Engineer: The target is a bacterial macro domain-containing protein: MVDTGVREVCGDLLRAEVDALVNPVNTVGVMGKGLALAFRRAYPEMFREHAAACQRGEVVVGSMFVWRDGPRFVVNFPTKRHWRSRSTVADIEAGLSELVSTVRELGIRSIAVPALGCGYGGLDWPAVEPLIRSAFEPLSATVGVYLYPPTVARGSADGE

The starting nanobody is: QVQLVESGGGSVQAGGSLRLSCAASGSDDDFLEKGWFRQAPGKEREGVAALLVTRGRPYYANSVKGRFTVSLDNAKNTVYLQMNSLKPEDTALYYCAAAKHWGKINLPPSSYKYWGQGTQVTVSA

The predicted pose of the binder on its target:
């Protein structure tokens, strides 16, 4: 039995008891700050493979790099084109469309989603939250989405 | 350490069938995609078929679609390639490969880190 629909939660996204964790990344393979650094520390093999894929040009905005760790997925979601750049709403929308497709293709039933593009990416959560909710609406009967809003500390919600 | 071991290669006349097997010798719980590649003499290695191990949705190269079928037996940690209506052009060394990651890109060899040693398939006219 799976709690479906979208809900806001507090806490450490990396400790979520879900099928899939979303990791906000850039396309150059630097997981250097915030949430992305926490993912690098927790999943060092994933970091190395993701960095190699970035060097080969295989990671672009609007695509997902999915890592499997036993029964769990880490979905690397590019929110920035470079670690120095800002996020755009268009890039978040493109990524969300592909994220939803990925959830369907992999049979993911529960997913933890950070405040995509809202930390170092510079987007406002009130602008991003409706995009996430709208993207997951078609899956609302079958997938539980656990949103992690930004904290008052900058960068903790996305660590590109 | 996981090793991939192919078997089932051999010689067959055009129109015949072969079934390749690829068994993993260690834990493959972390694999997300398993696939088959082939390399004919003087040509680059090319993707033939692949499976997402979590959902079993197959992908095929256009040249083999409708003739080849990839399948998975999770209980035996074994992936199969059923090759029907074989043609001389299918003659190649066939490799099993696996990856711990996935993206929506066609069978690129660079995405696979785990490879078998290959099994020869020869199709005579």
């Amino acid at each position: 039995m799976v709690d479906t629909g979208v809900r806001e939660v507090c806490g450490d996204l990396l400790r979520a008891e879900v099928d899939a964790l979303v990791n906000p990344v850039n396309t150059v393979g630097v997981m250097g700050k915030g949430l992305a650094l926490a993912f690098r520390r927790a999943y060092p093999e994933m970091f190395r493979e993701h960095a190699a894929a970035c060097q080969r040009g295989e990671v672009v905005v609007g695509s997902m790099f999915v890592w499997r760790d036993g029964p769990r997925f880490v979905v690397n979601f590019p929110t920035k084109r470079h670690w120095r750049s800002r996020s755009t709403v268009a890039d978040i929308e493109a990524g969300l469309s592909e994220l939803v497709s990925t959830v369907r293709e992999l049979g993911i039933r529960s997913i933890a989603v950070p405040a995509l593009g809202c930390g170092y990416g510079g987007l406002d959560w009130p602008a991003v939250e409706p995009l996430i909710r709208s993207a997951f609406e078609p899956l609302s009967a079958t997938v539980g989405v656990y949103l992690y809003p930004p904290t008052v500390a900058r960068g903790s919600a996305d660590g590109e | 350490q996981v090793q991939l071991v192919e078997s089932g290669g051999g010689s067959v006349q055009a129109g015949g069938s072969l079934r390749l097997s690829c068994a993993a010798s260690g834990s493959d719980d972390d694999f997300l995609e398993k696939g088959w590649f082939r390399q004919a003499p003087g040509k680059e290695r090319e993707g033939v078929a692949a499976l997402l191990v979590t959902r079993g949705r197959p992908y095929y190269a256009n040249s083999v679609k409708g003739r080849f079928t990839v399948s998975l037996d999770n209980a035996k940690n074994t992936v199969y390639l059923q090759m029907n209506s074989l043609k001389p052009e299918d003659t190649a060394l066939y490799y099993c490969a696996a990856a711990k990651h996935w993206g929506k890109i066609n069978l690129p060899p660079s995405s696979y880190k785990y490879w078998g040693q290959g099994t020869q398939v020869t199709v005579s006219a």

Analyst: All structures and effects here are computed predictions, untested by experiment.

Engineer: What does asparagine in place of the binder's Ser111 do? That CDR3 serine grazes target Arg56 and Glu58.

Analyst: It is expected to reduce affinity, so serine stays. Asparagine brushes only Glu58, but such faint contacts explain little.

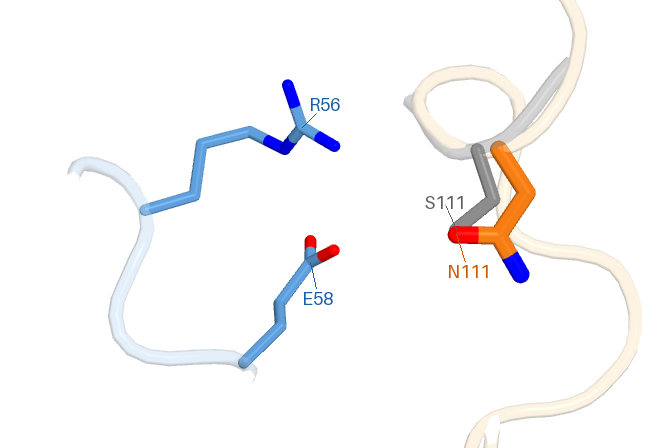
Asparagine (orange) in place of Ser111 (gray), with target Arg56 and Glu58 (blue). These views use one predicted model apiece and draw its polar contacts as dashes; only those that persist from model to model count as bonds in the text.

Engineer: And tyrosine in place of Phe31 in CDR1, with phenylalanine in place of Ile105 in CDR3?

Analyst: Phe31 hydrogen-bonds through its backbone to target Arg68, and Ile105 skims target Glu58. Expected affinity falls. Tyr31 hardly reaches Arg68 and Phe105 has no lasting contact, so either could be responsible.

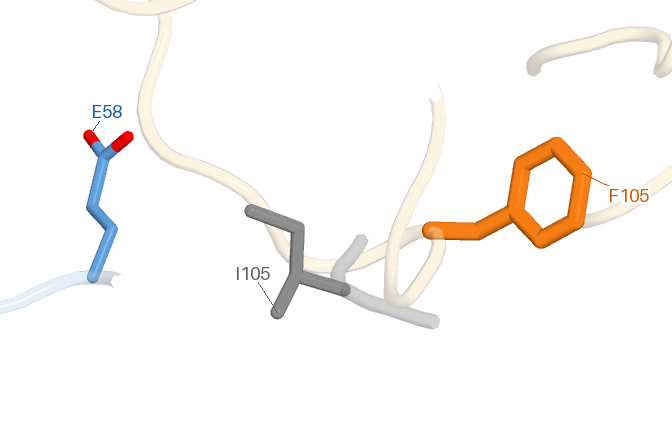
Phenylalanine in place of Ile105, with target Glu58.

Engineer: What about aspartate in place of that same Phe31, alone?

Analyst: That is expected to reduce affinity sharply. No reliable binding arrangement emerges, so contacts cannot explain it. Another negative charge in an already acidic loop may be unwelcome.

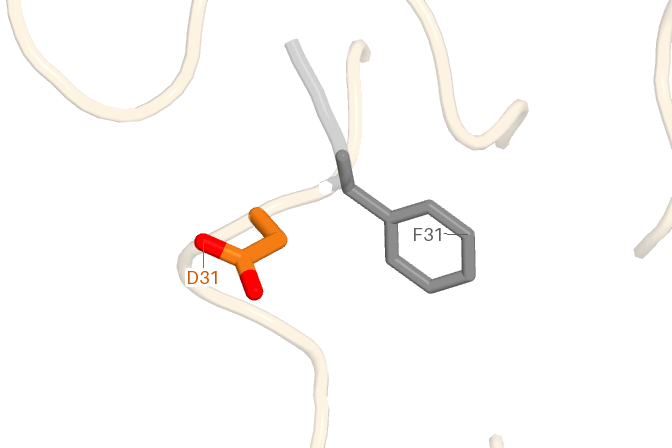
Aspartate in place of Phe31.

Engineer: How does isoleucine in place of Gly103 fare? That CDR3 glycine only brushes target Met64.

Analyst: It is expected to enhance affinity, and this mutant becomes the parent. Isoleucine rests against target Glu58 and Phe65, probably filling space that glycine leaves empty.

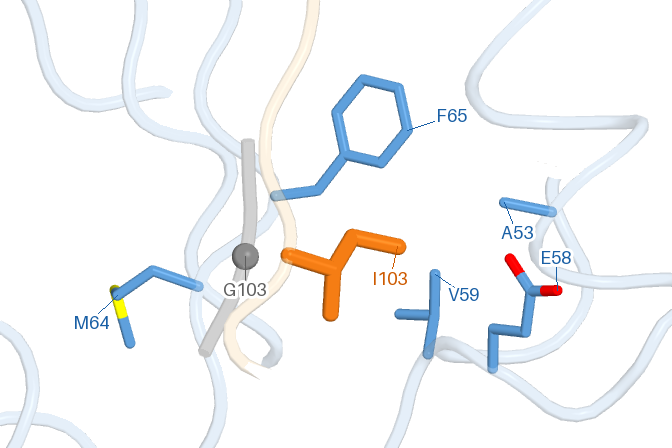
Isoleucine in place of Gly103, with target Glu58, Met64 and Phe65.

Engineer: Next door, what about isoleucine in place of Trp102?

Analyst: Trp102 pairs backbones with target Val66 and lies against both it and Glu105. The mutation is expected to reduce affinity. Isoleucine holds only Val66, and binder Lys104 loses its bonds to target Glu98 and Ser101. The large ring may support neighboring contacts in this parent.

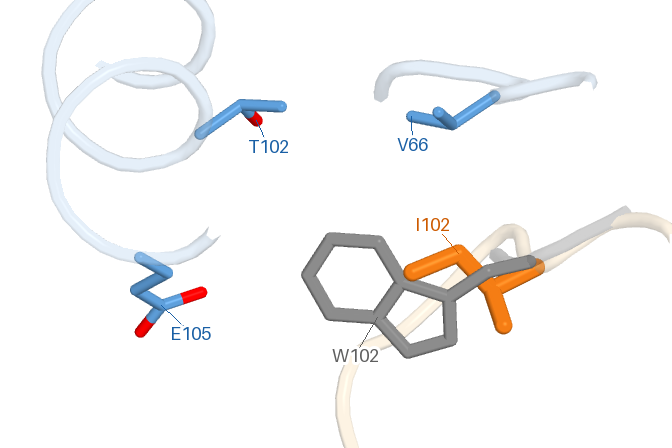
Isoleucine in place of Trp102, with target Val66, Thr102 and Glu105.

Engineer: Take asparagine in place of Asp30, with valine in place of Thr54.

Analyst: Asp30 hydrogen-bonds to the backbone of target Gly70, close to the target's Asp69. Thr54, in CDR2, meets target Phe73. Together the mutations are expected to enhance affinity, and both carry forward. The Gly70 and Phe73 contacts persist. Asparagine may relieve repulsion from Asp69 and valine may better suit the aromatic ring, but neither effect is isolated.

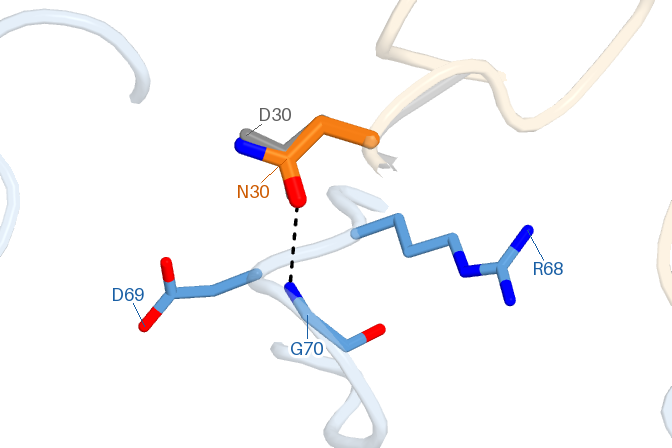
Asparagine in place of Asp30, with target Arg68, Asp69 and Gly70.

Engineer: And isoleucine in place of His101? That CDR3 histidine hydrogen-bonds to target Glu49 and leans on Phe65 and Trp67.

Analyst: Reduced affinity is expected. Isoleucine keeps the aromatic contacts but cannot make the hydrogen bond, and binder Lys100 loses its salt bridge to target Glu45. Those polar losses may account for it.

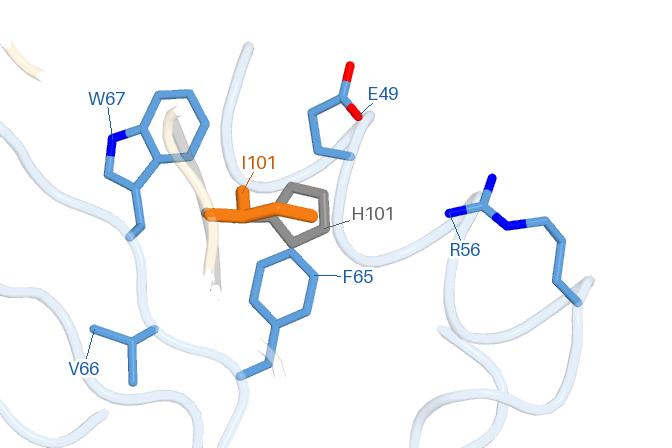
Isoleucine in place of His101, with target Glu49, Phe65 and Trp67.

Engineer: What of asparagine in place of Leu52, plus isoleucine in place of Trp102?

Analyst: Leu52, in CDR2, touches target Leu106, while Trp102 covers target Val66, Glu105 and Leu106. The pair is expected to reduce affinity greatly. Asn52 only grazes Glu105 and Leu106, and Ile102 retains just Val66, probably leaving that target helix poorly covered.

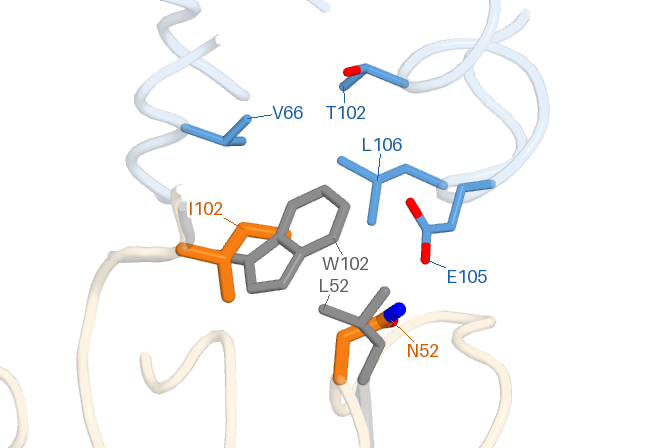
Isoleucine in place of Trp102 and asparagine in place of Leu52, with target Val66, Glu105 and Leu106.

Engineer: And leucine in place of Trp102, facing those same target residues?

Analyst: This mutant is expected to have reduced affinity. Leucine keeps the backbone bond to Val66 but none of the packing, and binder Lys100 loses its backbone pairing with target Arg68. Hydrophobicity alone seems insufficient here.

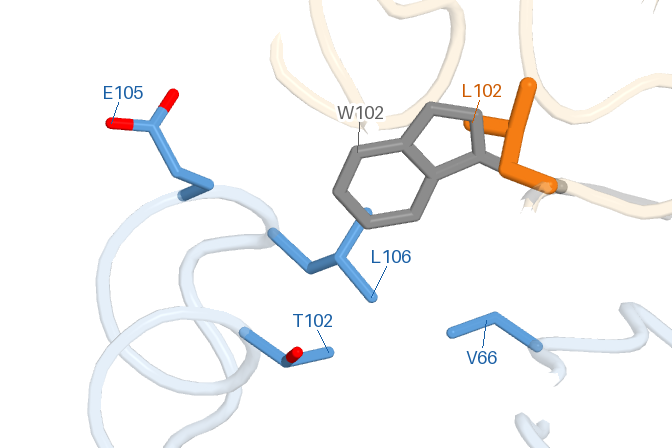
Leucine in place of Trp102, with target Val66, Glu105 and Leu106.

Engineer: How about lysine in place of Asn30 and valine in place of Ile105?

Analyst: Asn30 bonds to target Gly70, and Ile105 now rests on target Glu58. A large reduction in affinity is expected. Both contacts vanish, with lysine merely skimming target Arg68. Either loss could matter, as could placing like charges together.

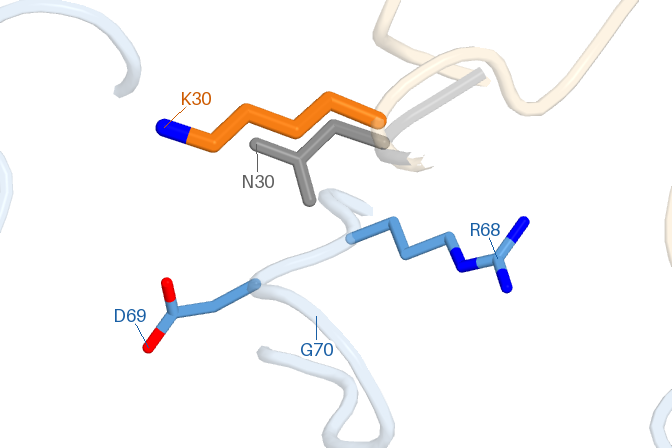
Lysine in place of Asn30, with target Arg68, Asp69 and Gly70.

Engineer: What happens with threonine in place of Leu32? That CDR1 leucine nestles against target Val66, Arg68 and Phe73.

Analyst: Expected affinity drops steeply. Threonine keeps only Arg68, and is probably too small and polar for this largely hydrophobic patch on the target's strands.

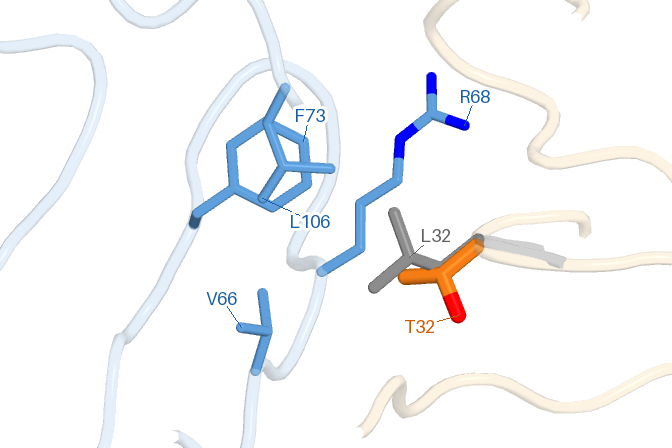
Threonine in place of Leu32, with target Val66, Arg68 and Phe73.

Engineer: Consider serine in place of Arg55, isoleucine in place of Trp102 and glutamate in place of Ser110.

Analyst: Arg55, in CDR2, bonds to the backbone of target Arg104 and touches Leu106 and Gly107. Trp102 spans target Val66, Glu105 and Leu106, while Ser110 bonds to target Arg56 and Glu58. The combination is expected to reduce affinity. Ser55 gains a hydrogen bond to Glu105, but Ile102 holds only Val66, and Glu110 scarcely reaches Arg56. Repulsion from Glu58 may contribute.

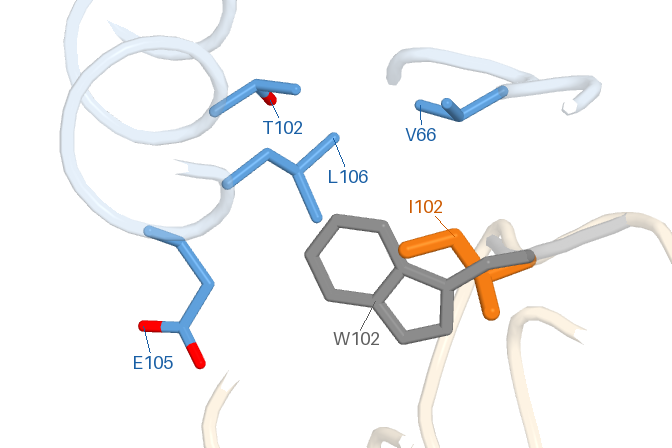
Isoleucine in place of Trp102, with target Val66, Glu105 and Leu106.

Engineer: And isoleucine in place of Leu32, on the target's Val66, Arg68 and Phe73 patch?

Analyst: Enhanced affinity is expected, making this the parent. Isoleucine keeps those contacts and adds target Leu106, which binder Trp102 gives up. Its different branching apparently fits better while staying hydrophobic.

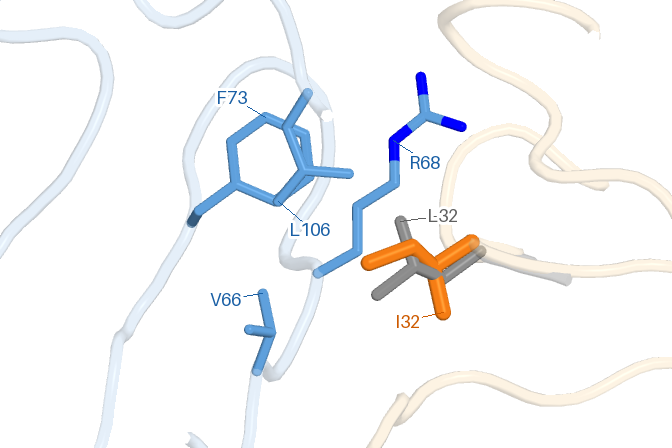
Isoleucine in place of Leu32, with target Val66, Arg68, Phe73 and Leu106.

Engineer: What about asparagine in place of Leu52, serine in place of His101 and arginine in place of Pro108?

Analyst: Leu52 touches target Leu106, His101 engages target Glu49, Phe65 and Trp67, and CDR3's Pro108 has no stable partner. This set is expected to reduce affinity. Asn52 hydrogen-bonds to target Glu105 and Arg108 forms a salt bridge with target Glu58, but serine loses Glu49. That loss, or giving up proline's rigidity, might outweigh the gains.

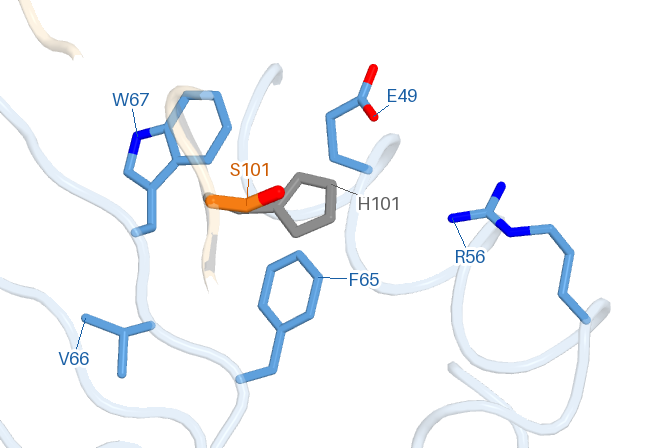
Serine in place of His101, with target Glu49, Phe65 and Trp67.

Engineer: Suppose we have asparagine in place of Leu52, serine in place of Arg55 and isoleucine in place of Trp102.

Analyst: Leu52 and Arg55 meet the target around Leu106, and Trp102 lies on target Val66 and Glu105. This mutant is expected to enhance affinity and becomes the parent. Asn52 makes only glancing contact and Ile102 keeps Val66, while Ser55 hydrogen-bonds to Glu105 and binder Arg57 gains a salt bridge to it. Each mutation appears in earlier setbacks, so the benefit seems to depend on context. Perhaps the smaller side chains together, with Ile32 now present, let CDR2 settle around Glu105.

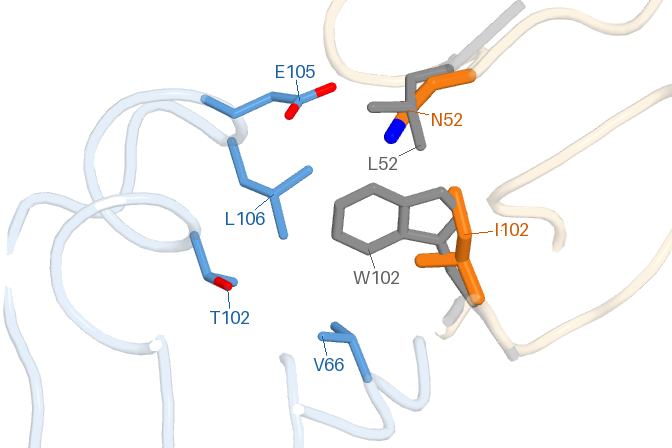
Isoleucine in place of Trp102 and asparagine in place of Leu52, with target Val66, Glu105 and Leu106.

Engineer: And glutamine in place of Glu33, with serine in place of His101?

Analyst: Glu33, in CDR1, has no persistent contact, and His101 sits on target Phe65 and Trp67. Affinity is expected to stay about the same, so the parent stands. Glutamine finds no partner and serine keeps both aromatic contacts. This parent already lacks the histidine's bond to target Glu49, perhaps leaving less to lose.

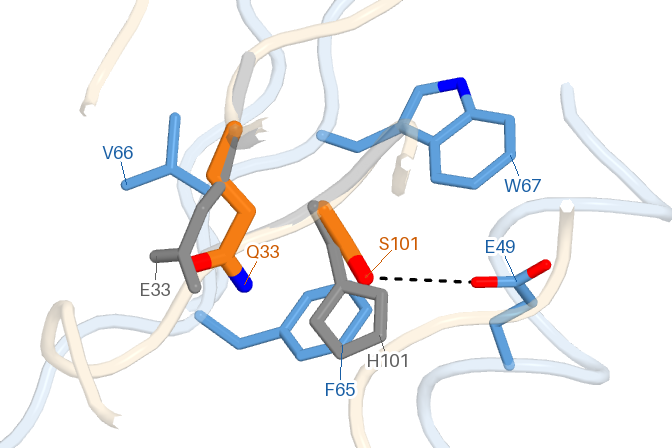
Serine in place of His101 and glutamine in place of Glu33, with target Glu49, Phe65 and Trp67.

Engineer: Which design is best overall?

Analyst: The one carrying Asn30, Ile32, Asn52, Val54, Ser55, Ile102 and Ile103, with greatly enhanced predicted affinity over the start: QVQLVESGGGSVQAGGSLRLSCAASGSDDNFIEKGWFRQAPGKEREGVAALNVVSGRPYYANSVKGRFTVSLDNAKNTVYLQMNSLKPEDTALYYCAAAKHIIKINLPPSSYKYWGQGTQVTVSA

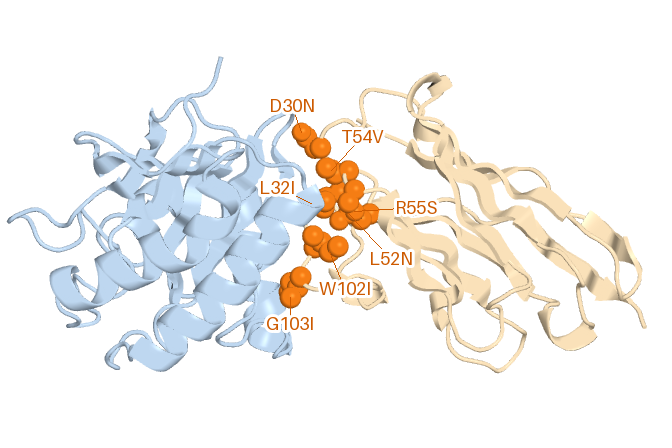
The final complex, with the target pale blue, the binder pale orange and mutated side chains as orange spheres.

Engineer: So what does this target want from a binder?

Analyst: The predictions favor backbone pairing from binder positions 100 and 102 to target Arg68 and Val66, flanked by hydrophobic side chains: Ile32 and Val54 against target Phe73 and Leu106, and Ile103 against target Phe65. Around that core they favor polar partners: neutral Asn30 at target Gly70, Lys100 at target Glu45, Ser55 and Arg57 at target Glu105, and serines 110 and 111 near target Arg56.

They disfavor aspartate at binder position 31, threonine at 32, isoleucine at 101 and asparagine at 111. Shrinking Trp102 alone is also disfavored; isoleucine there comes out ahead only alongside Ile32, Asn52 and Ser55.